The target was an HPr-rel-A system PqqD family peptide chaperone from Sphingomonas, possibly just one domain of the protein. Its site combined an exposed stretch of strands and loops with the neighbouring helices.

Target sequence: MAPLPHFRAEPYAVHPVIATADDMTLLFHRASGETHLLAAPMPDMLELLGEAPDTAAGLTARLCDRLGIAVDEEAGTVVSHRLAELEAAGLVWRD

The binder was an antibody Fv, numbered sequentially along each chain.

Starting design: VH: EVQLLESGGDLIQPGGSLRLSCAASGVTFDDYPASWVRQAPGKGLEWVSIIGDFGRTNYADSVKGRFTISRDNSKNTLYLQMHSLRAEDTAVYYCARLEHITARFVWGKGTTVTVSS VL: DIVMTQSPSFLSASVGDRVTITCRASQGINGFLAWYQQKPGKAPKLLIQAASILQSGVPSRFSGSGSGTEFTLTISSLQPEDFATYYCQQLKSTPWTFGQGTKVEIK

Predicted complex (target, then binder):
Amino acid sequence: MAPLPHFRAEPYAVHPVIATADDMTLLFHRASGETHLLAAPMPDMLELLGEAPDTAAGLTARLCDRLGIAVDEEAGTVVSHRLAELEAAGLVWRD
Amino acid sequence: EVQLLESGGDLIQPGGSLRLSCAASGVTFDDYPASWVRQAPGKGLEWVSIIGDFGRTNYADSVKGRFTISRDNSKNTLYLQMHSLRAEDTAVYYCARLEHITARFVWGKGTTVTVSS
Amino acid sequence: DIVMTQSPSFLSASVGDRVTITCRASQGINGFLAWYQQKPGKAPKLLIQAASILQSGVPSRFSGSGSGTEFTLTISSLQPEDFATYYCQQLKSTPWTFGQGTKVEIK
């Protein structure tokens, strides 16, 4: 029985945040040298993973609590898709 | 390769209804901000509507109550349902979607709606 | 809603001229401003993101600056292919509104 993967991010404070908007964050990723325009909920996800690693399900619950919305299957699907995108960009990795 | 392709534009009489579609390939609409933007002949770009994270929507005052933005993630398609069409709704309608992390907006090619008696 | 006002609405210029287009927001937008170029019959093309970040494949004669509520697009030496209509768009708050456009024409 394989354990579910845990996702991790650097502590959020290590990223220079250039500017914030209501639904976006302009962020410099030192390791890649790239500047990213991250749409919500990606900045919140990075903050949460930077505080503590989690499974996709655990992160979904924490994110929904932060946003004041109910946890459902659609939220889990969205978080899984966003995690894959963050992982491809090198902002998130799994242990 | 990311592509957005609008369809459903037509010639229609005032008071009529149309549904515009925007099919995506190479990218998903999954709670990314996606928008309809229109351009009347010889005029500038006008934001029409947006659907954002978890299905939250907003509309320009000029279309509020008449147009409904929606998306069907299983079909990877964005919609604009238009009712009570007026001559001033005549325009090319573009769909646009924020391409995440690359900081690019992807635009479709547009579909033309003509409202004329 | 954040209102974006461009000036001028029309600009007549010669090849080689320095061209400046201004975009003013009704409230602060934290530099979340995009500039687009549009030619007749085509979808808008992104030139500048986040007020000053030049997009890949865009000539270096294009530059953007500004902060708070006032932003400029500058074309340092106008070329024949630059005759087009230019739009700003704010991305600070939904709805992500556009300026009314600036048409750049041959003098």
């Amino acid at each position: 029985m394989a354990p579910l993967p845990h996702f991790r991010a650097e502590p959020y404070a290590v990223h220079p945040v250039i500017a914030t908007a209501d639904d976006m964050t302009l962020l410099f990723h030192r390791a890649s040298g790239e500047t990213h325009l991250l749409a919500a909920p990606m900045p919140d996800m990075l903050e949460l993973l930077g505080e503590a690693p989690d499974t996709a399900a655990g992160l979904t619950a924490r994110l929904c609590d932060r946003l004041g919305i109910a946890v459902d299957e659609e939220a889990g699907t969205v978080v899984s898709h966003r995690l894959a995108e963050l992982e491809a960009a090198g902002l998130v990795w799994r242990d | 390769e990311v592509q957005l392709l609008e369809s459903g534009g037509d010639l229609i009489q005032p008071g009529g209804s149309l549904r515009l579609s925007c099919a995506a390939s190479g990218v998903t609409f999954d709670d990314y901000p996606a928008s309809w933007v229109r351009q009347a002949p010889g005029k500038g770009l006008e934001w029409v509507s947006i659907i954002g994270d978890f299905g939250r929507t907003n509309y320009a005052d000029s279309v509020k109550g008449r147009f409904t933005i929606s998306r069907d993630n299983s079909k990877n398609t964005l919609y604009l349902q238009m009712h009570s069409l007026r001559a001033e709704d005549t325009a090319v309608y573009y769909c646009a979607r924020l391409e995440h992390i690359t900081a690019r907006f992807v635009w479709g090619k547009g579909t033309t709606v003509t409202v004329s008696s | 809603d954040i209102v974006m006002t461009q000036s001028p609405s029309f600009l007549s210029a010669s090849v080689g001229d320095r061209v400046t287009i201004t975009c003013r927001a009704s409230q602060g937008i934290n530099g979340f401003l995009a500039w687009y170029q549009q030619k007749p019959g085509k979808a808008p093309k992104l030139l500048i993101q986040a007020a000053s970040i030049l997009q890949s494949g865009v000539p270096s004669r294009f530059s953007g600056s500004g902060s708070g509520t006032e932003f400029t697009l500058t074309i340092s030496s106008l070329q024949p292919e630059d005759f087009a209509t230019y739009y700003c768009q704010q991305l600070k708050s939904t709805p992500w509104t556009f300026g009314q456009g600036t048409k750049v024409e041959i003098k």

All structures and binding effects here came from computation, with nothing measured. At the start, the heavy chain faced the target's helices and reached its strands with CDR-H3, while the light chain covered target residues between A19 and L37. Each round tested a change against the incumbent, the best design up to then.

Round 1 tried heavy-chain L98R in CDR-H3, where the leucine only grazed target M24 and A39. The model suggested that this likely diminished binding. Arginine lay against both residues and formed a salt bridge with target D23, but light-chain W96 lost contact with target M24. The new charge pair apparently did not make up for disturbing the hydrophobic packing.

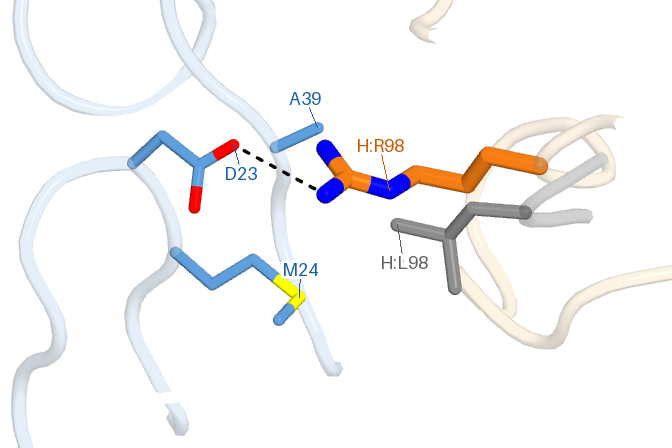
Heavy-chain L98R near target D23, M24 and A39, with the old side chain gray, the new one orange and target residues blue. The close-ups each come from a single predicted structure, whose polar contacts are dashed; some don't hold up in repeat predictions, and the text doesn't count them.

Round 2 concerned heavy-chain I101W, at a CDR-H3 isoleucine that nestled against target H36, M42 and A89. Predicted binding worsened sharply. The model could not place the binder reliably, so no new contacts could be assigned. The rigid indole may have been too large for the space.

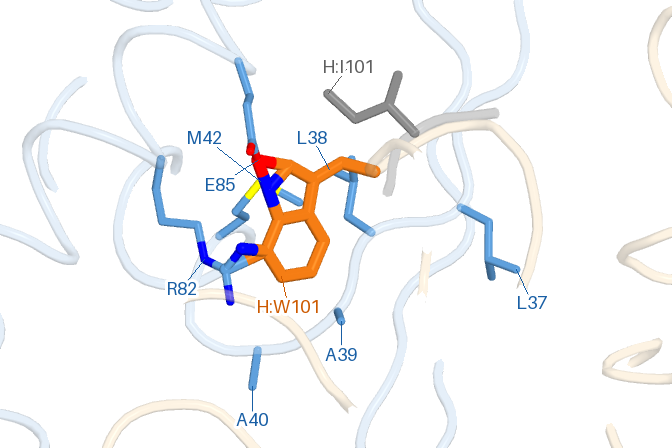
Heavy-chain I101W with target L37, L38, A39, A40, M42, R82 and E85.

Round 3 made light-chain S93G in CDR-L3, removing a hydroxyl from a residue hydrogen-bonded to target D22. Computationally, this binder bound comparably to the incumbent, which stayed. Glycine hardly reached D22, suggesting that the bond had been worth little, as is common where water competes for polar groups.

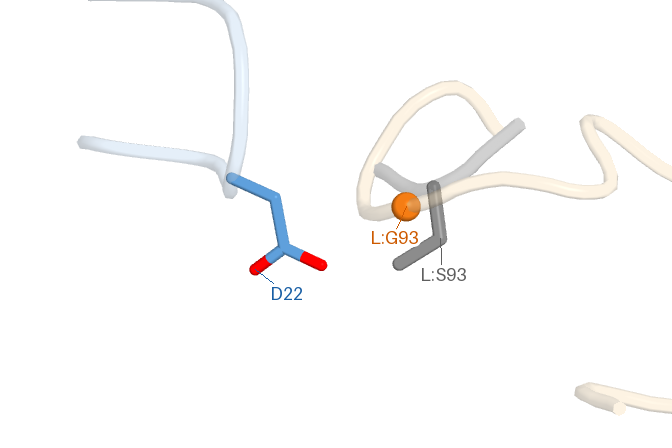
Heavy on neither side of the chain pair alone, this close-up shows light-chain S93G beside target D22.

Round 4 tested light-chain N30F in CDR-L1, where asparagine hydrogen-bonded to the backbone of target T20. In the prediction it looked like a wash and was not kept. Phenylalanine rested on target A19, while light-chain K92 lost its salt bridge and S93 its hydrogen bond to target D22. The nonpolar gain may have roughly balanced the polar losses.

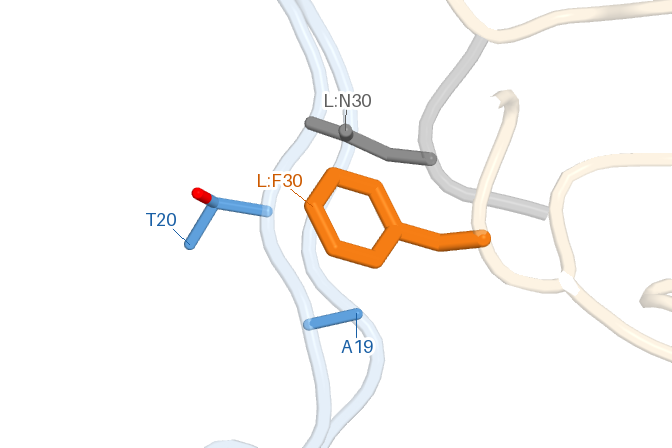
Light-chain N30F beside target A19 and T20.

Round 5 tried heavy-chain I101M, again replacing the isoleucine against target H36, M42 and A89. According to the model, this likely had no real effect on binding, and isoleucine stayed. Methionine kept H36 and M42 and exchanged A89 for target L38 and E85. A flexible side chain of similar size seemed to fit where tryptophan had not.

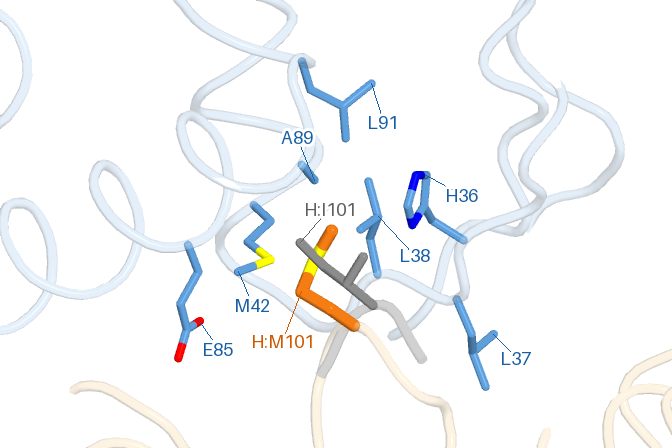
Heavy-chain I101M among target H36, L37, L38, M42, E85, A89 and L91.

Round 6 turned to heavy-chain D53G in CDR-H2, where aspartate brushed target A40. Predicted binding held, and the incumbent remained. Glycine made no lasting contact, while heavy-chain D30 gained a salt bridge with target R82. Either the aspartate contributed little at this stage or its neighbour compensated.

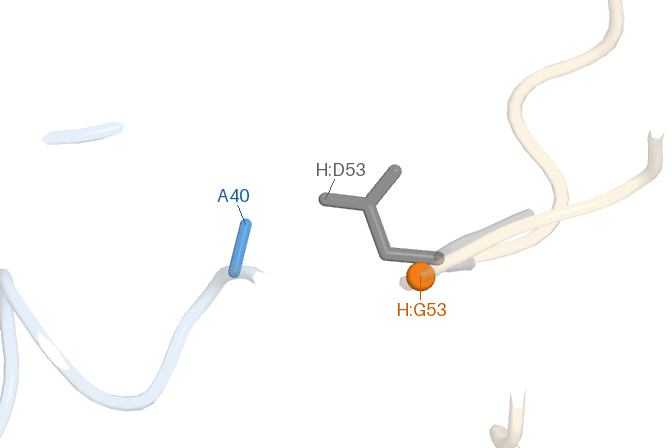
Heavy-chain D53G near target A40.

Round 7 introduced heavy-chain A103K in CDR-H3, where alanine sat against target L37. The computed binding compared unfavorably with the incumbent's. Lysine still touched L37, but heavy-chain I101 came away from target M42. A long, charged side chain probably shifted the loop without finding a partner for its charge.

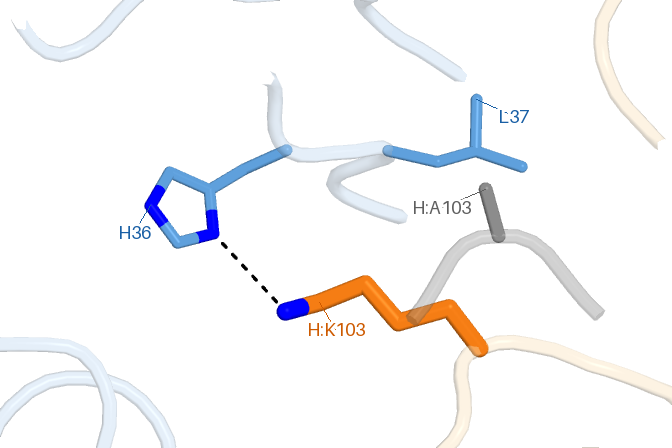
Heavy-chain A103K beside target H36 and L37.

Round 8 tested heavy-chain R56L, at a CDR-H2 arginine that just skimmed target L67 and I69. The modelled mutant looked no better or worse and was set aside. Leucine made no persistent target contact, though heavy-chain I101 picked up target E85. It was probably too short to exploit that hydrophobic patch.

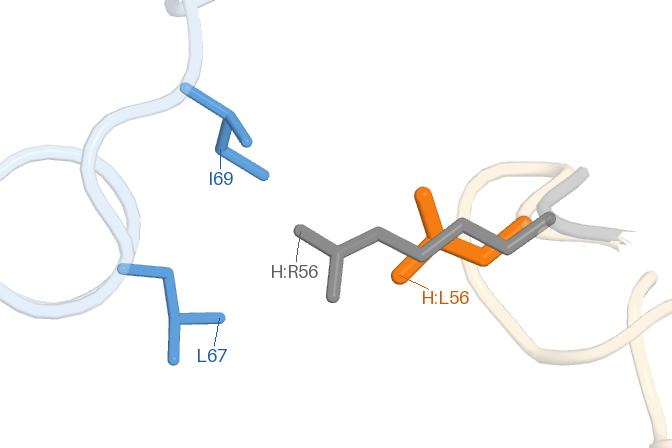
Heavy-chain R56L near target L67 and I69.

Round 9 made heavy-chain D31F in CDR-H1, where aspartate touched target V78 and lay close to the like charge of target E74. From what the model said, this likely enhanced binding, and it became the incumbent. Phenylalanine spread across target E74, T77 and V78. It plausibly both relieved repulsion and covered more of the helix, although this change could not separate the two effects.

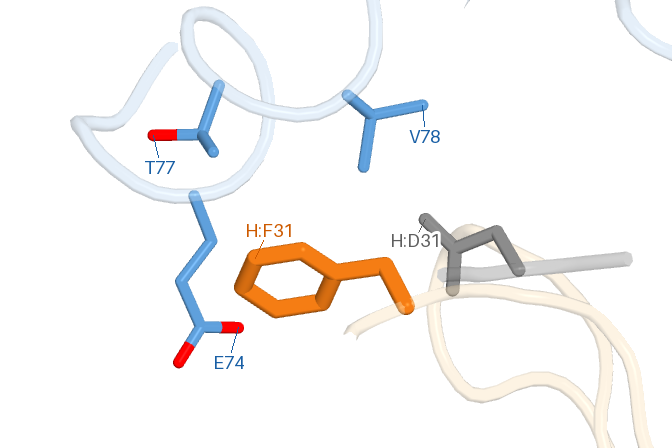
Heavy-chain D31F against target E74, T77 and V78.

Round 10 added heavy-chain T102E, at a CDR-H3 threonine in only slight contact with target L37. Predicted binding improved, making D31F+T102E the incumbent. Glutamate hydrogen-bonded to target H36 and to the backbone of L37, and its own backbone also paired with L37. Heavy-chain I101 gave up its backbone bond to L37, heavy-chain D53 left target P41, and light-chain S93 lost its bond to target D22. A carboxylate long enough to accept hydrogen bonds from the target's strand apparently outweighed those losses.

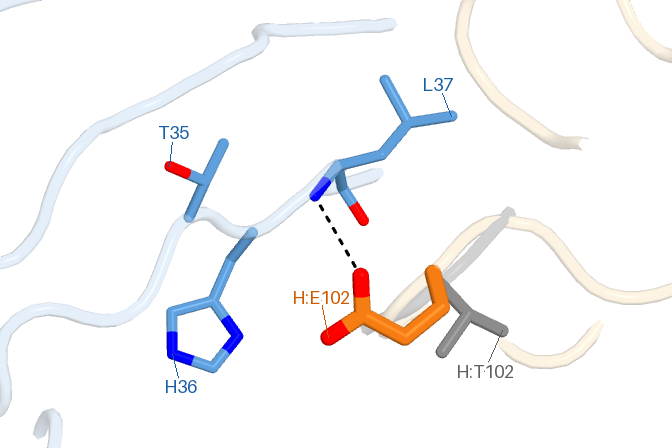
Heavy-chain T102E beside target T35, H36 and L37.

Round 11 reversed that charge with heavy-chain E102R, replacing the glutamate bonded to target H36 and L37. Computationally, this binder bound less well than the incumbent. Arginine kept only the backbone pairing with L37. Heavy-chain A103 gained a backbone bond to L37, and light-chain S93 regained target D22. Arginine donates hydrogen bonds, so the loss suggested that this spot needed an acceptor.

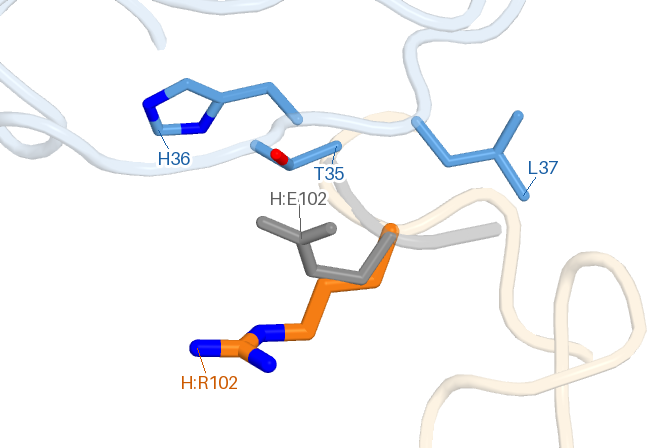
Heavy-chain E102R beside target T35, H36 and L37.

Round 12 tried heavy-chain F31P, where phenylalanine covered target E74, T77 and V78 and its backbone hydrogen-bonded to target R82. In the model it looked like a step backward. Proline touched the same helix residues but lacked the R82 bond, and heavy-chain I101 lost target L38. Heavy-chain D30 gained a hydrogen bond to target H81 and a salt bridge with R82, but also approached the like-charged target E85. Removing the charge at position 31 thus seemed only part of the story, with ring size or backbone geometry probably mattering too.

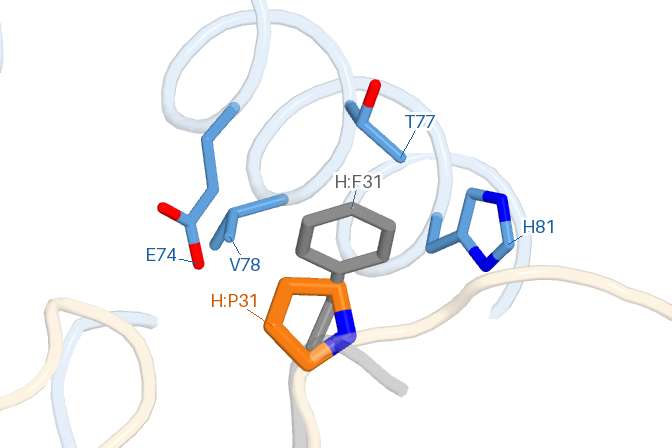
Heavy-chain F31P with target E74, T77, V78 and H81.

Round 13 made heavy-chain L98A, shortening the leucine at the edge of target M24 and A39. The model indicated that this likely diminished binding greatly. Alanine had no stable target contact, and light-chain F32 lost target L26. Leucine's faint contacts hardly explained so large a drop, so it may have supported CDR-H3 or the junction of the binder's chains.

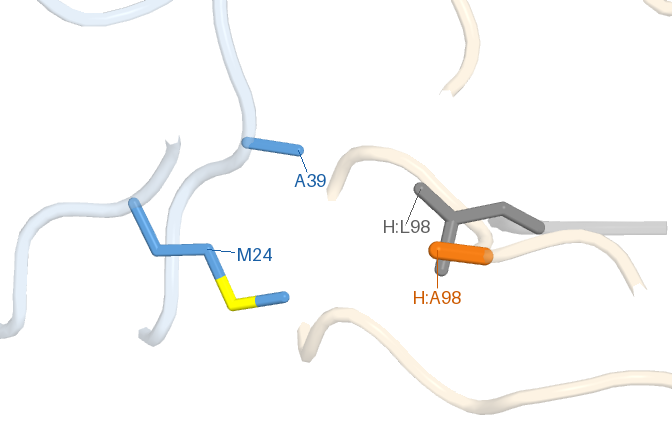
Heavy-chain L98A near target M24 and A39.

Round 14 tested heavy-chain A103I, at an alanine that now touched both target M24 and L37. Predicted binding fell steeply. Isoleucine kept those contacts and added target A39, and light-chain S93 regained target D22, but light-chain F32 lost target L26. As with lysine, extra bulk seemed to displace a neighbour, here even without a charge.

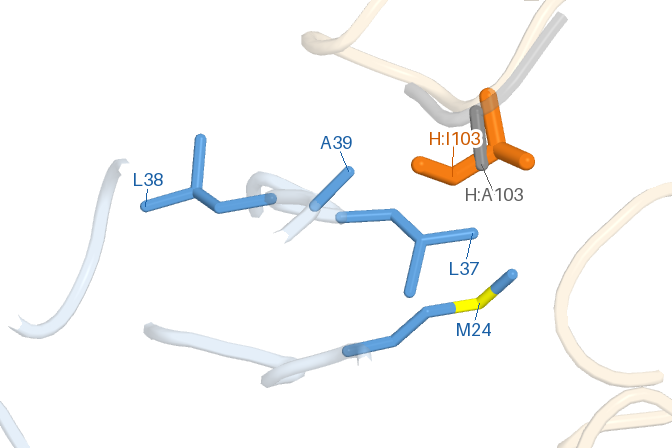
Heavy-chain A103I among target M24, L37, L38 and A39.

Round 15 introduced heavy-chain H100D in CDR-H3. The histidine lay against target A39, M42 and R82, paired its backbone with A39 and hydrogen-bonded to R82. The computed binding compared very unfavorably with the incumbent's. Aspartate only grazed target E85, and heavy-chain E102 lost its backbone pairing with target L37, although light-chain S93 recovered target D22. A short acid probably could not replace the ring's packing, and E85 may have repelled it.

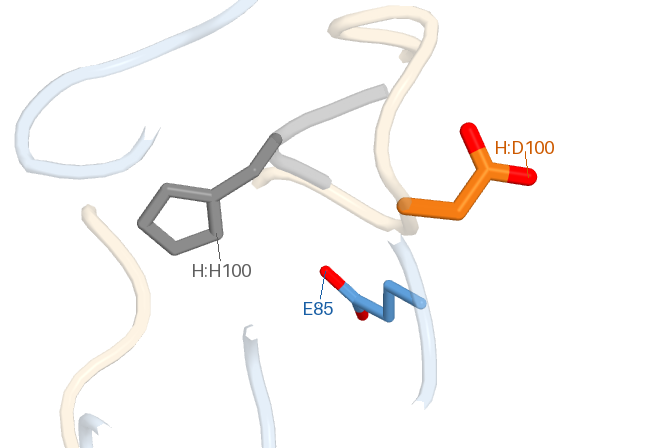
Heavy-chain H100D near target E85, with the old binder superimposed on the new pose.

Round 16 tried heavy-chain E102P, again replacing the glutamate anchored to target H36 and L37. The mutant looked like a setback in the prediction. Proline scarcely met L37, and heavy-chain A103 took up a backbone bond there. Light-chain F32 lost target L26, and light-chain W96 lost target M24. Having neither a carboxylate nor a backbone NH, proline was presumably unable to hold the strand as glutamate had.

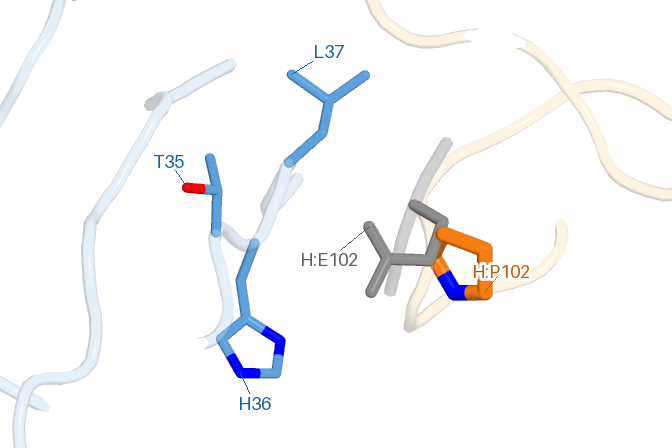
Heavy-chain E102P beside target T35, H36 and L37.

Round 17 made heavy-chain L98Y, at the leucine lightly touching target M24 and A39. By the model's account, this likely weakened binding. Tyrosine pressed more fully on both residues and light-chain S93 regained target D22, so the contacts did not explain the decline. With arginine and alanine also disfavored, leucine's fit within the binder seemed the likeliest reason.

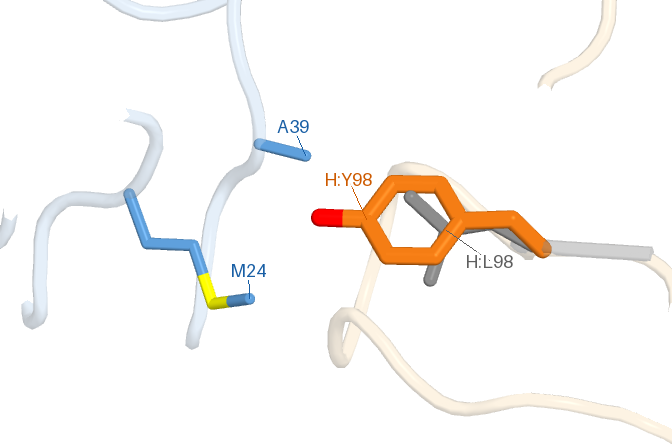
Heavy-chain L98Y against target M24 and A39.

Round 18 tested heavy-chain A103Y, replacing the alanine against target M24 and L37. Predicted binding worsened. Tyrosine kept both and reached target A39, but light-chain F32 lost target T25 and L26, and light-chain W96 lost M24. Every larger residue tried here cost a neighbour its packing, which suggested crowding. Size alone was not the whole explanation, since the smaller, β-branched isoleucine had fared worse.

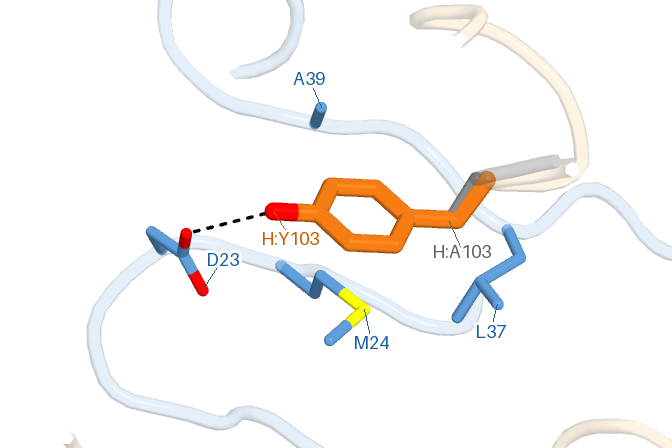
Heavy-chain A103Y among target D23, M24, L37 and A39.

The best design overall was heavy-chain D31F+T102E, which was predicted to bind far better than the start and had a confidently modelled interface.

Final design: VH: EVQLLESGGDLIQPGGSLRLSCAASGVTFDFYPASWVRQAPGKGLEWVSIIGDFGRTNYADSVKGRFTISRDNSKNTLYLQMHSLRAEDTAVYYCARLEHIEARFVWGKGTTVTVSS VL: DIVMTQSPSFLSASVGDRVTITCRASQGINGFLAWYQQKPGKAPKLLIQAASILQSGVPSRFSGSGSGTEFTLTISSLQPEDFATYYCQQLKSTPWTFGQGTKVEIK

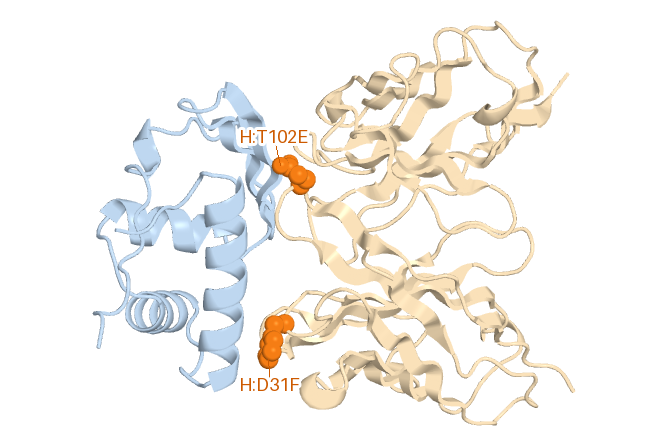
The whole final complex, with the target pale blue, the binder pale orange and the side chains that differ from the start as orange spheres.

Along the target's helices, the predictions favored an uncharged aromatic at heavy-chain 31, over target E74, T77 and V78, rather than an acid or proline. Heavy-chain Y32 met target R82 and E85, D53 formed a salt bridge with R82, and F54 covered the hydrophobic patch around target L67 and I69, though neither Y32 nor F54 was varied.

In heavy-chain CDR-H3, the predictions favored histidine at 100 against target A39, M42 and R82, isoleucine or methionine at 101, and glutamate at 102 to bond with target H36 and L37. They also favored leucine at 98 and a small alanine at 103. Light-chain F32 and W96, also never varied, covered the strand surface around target M24, and losing part of their packing often accompanied weaker predicted binding. Light-chain 30 and 93 and heavy-chain 56 tolerated the substitutions tried.

The changes to avoid, according to the predictions, were all in the heavy chain: proline at 31, aspartate at 100, tryptophan at 101, arginine or proline at 102, added bulk at 103, and shrinking or enlarging 98, even where the new side chain touched more of the target.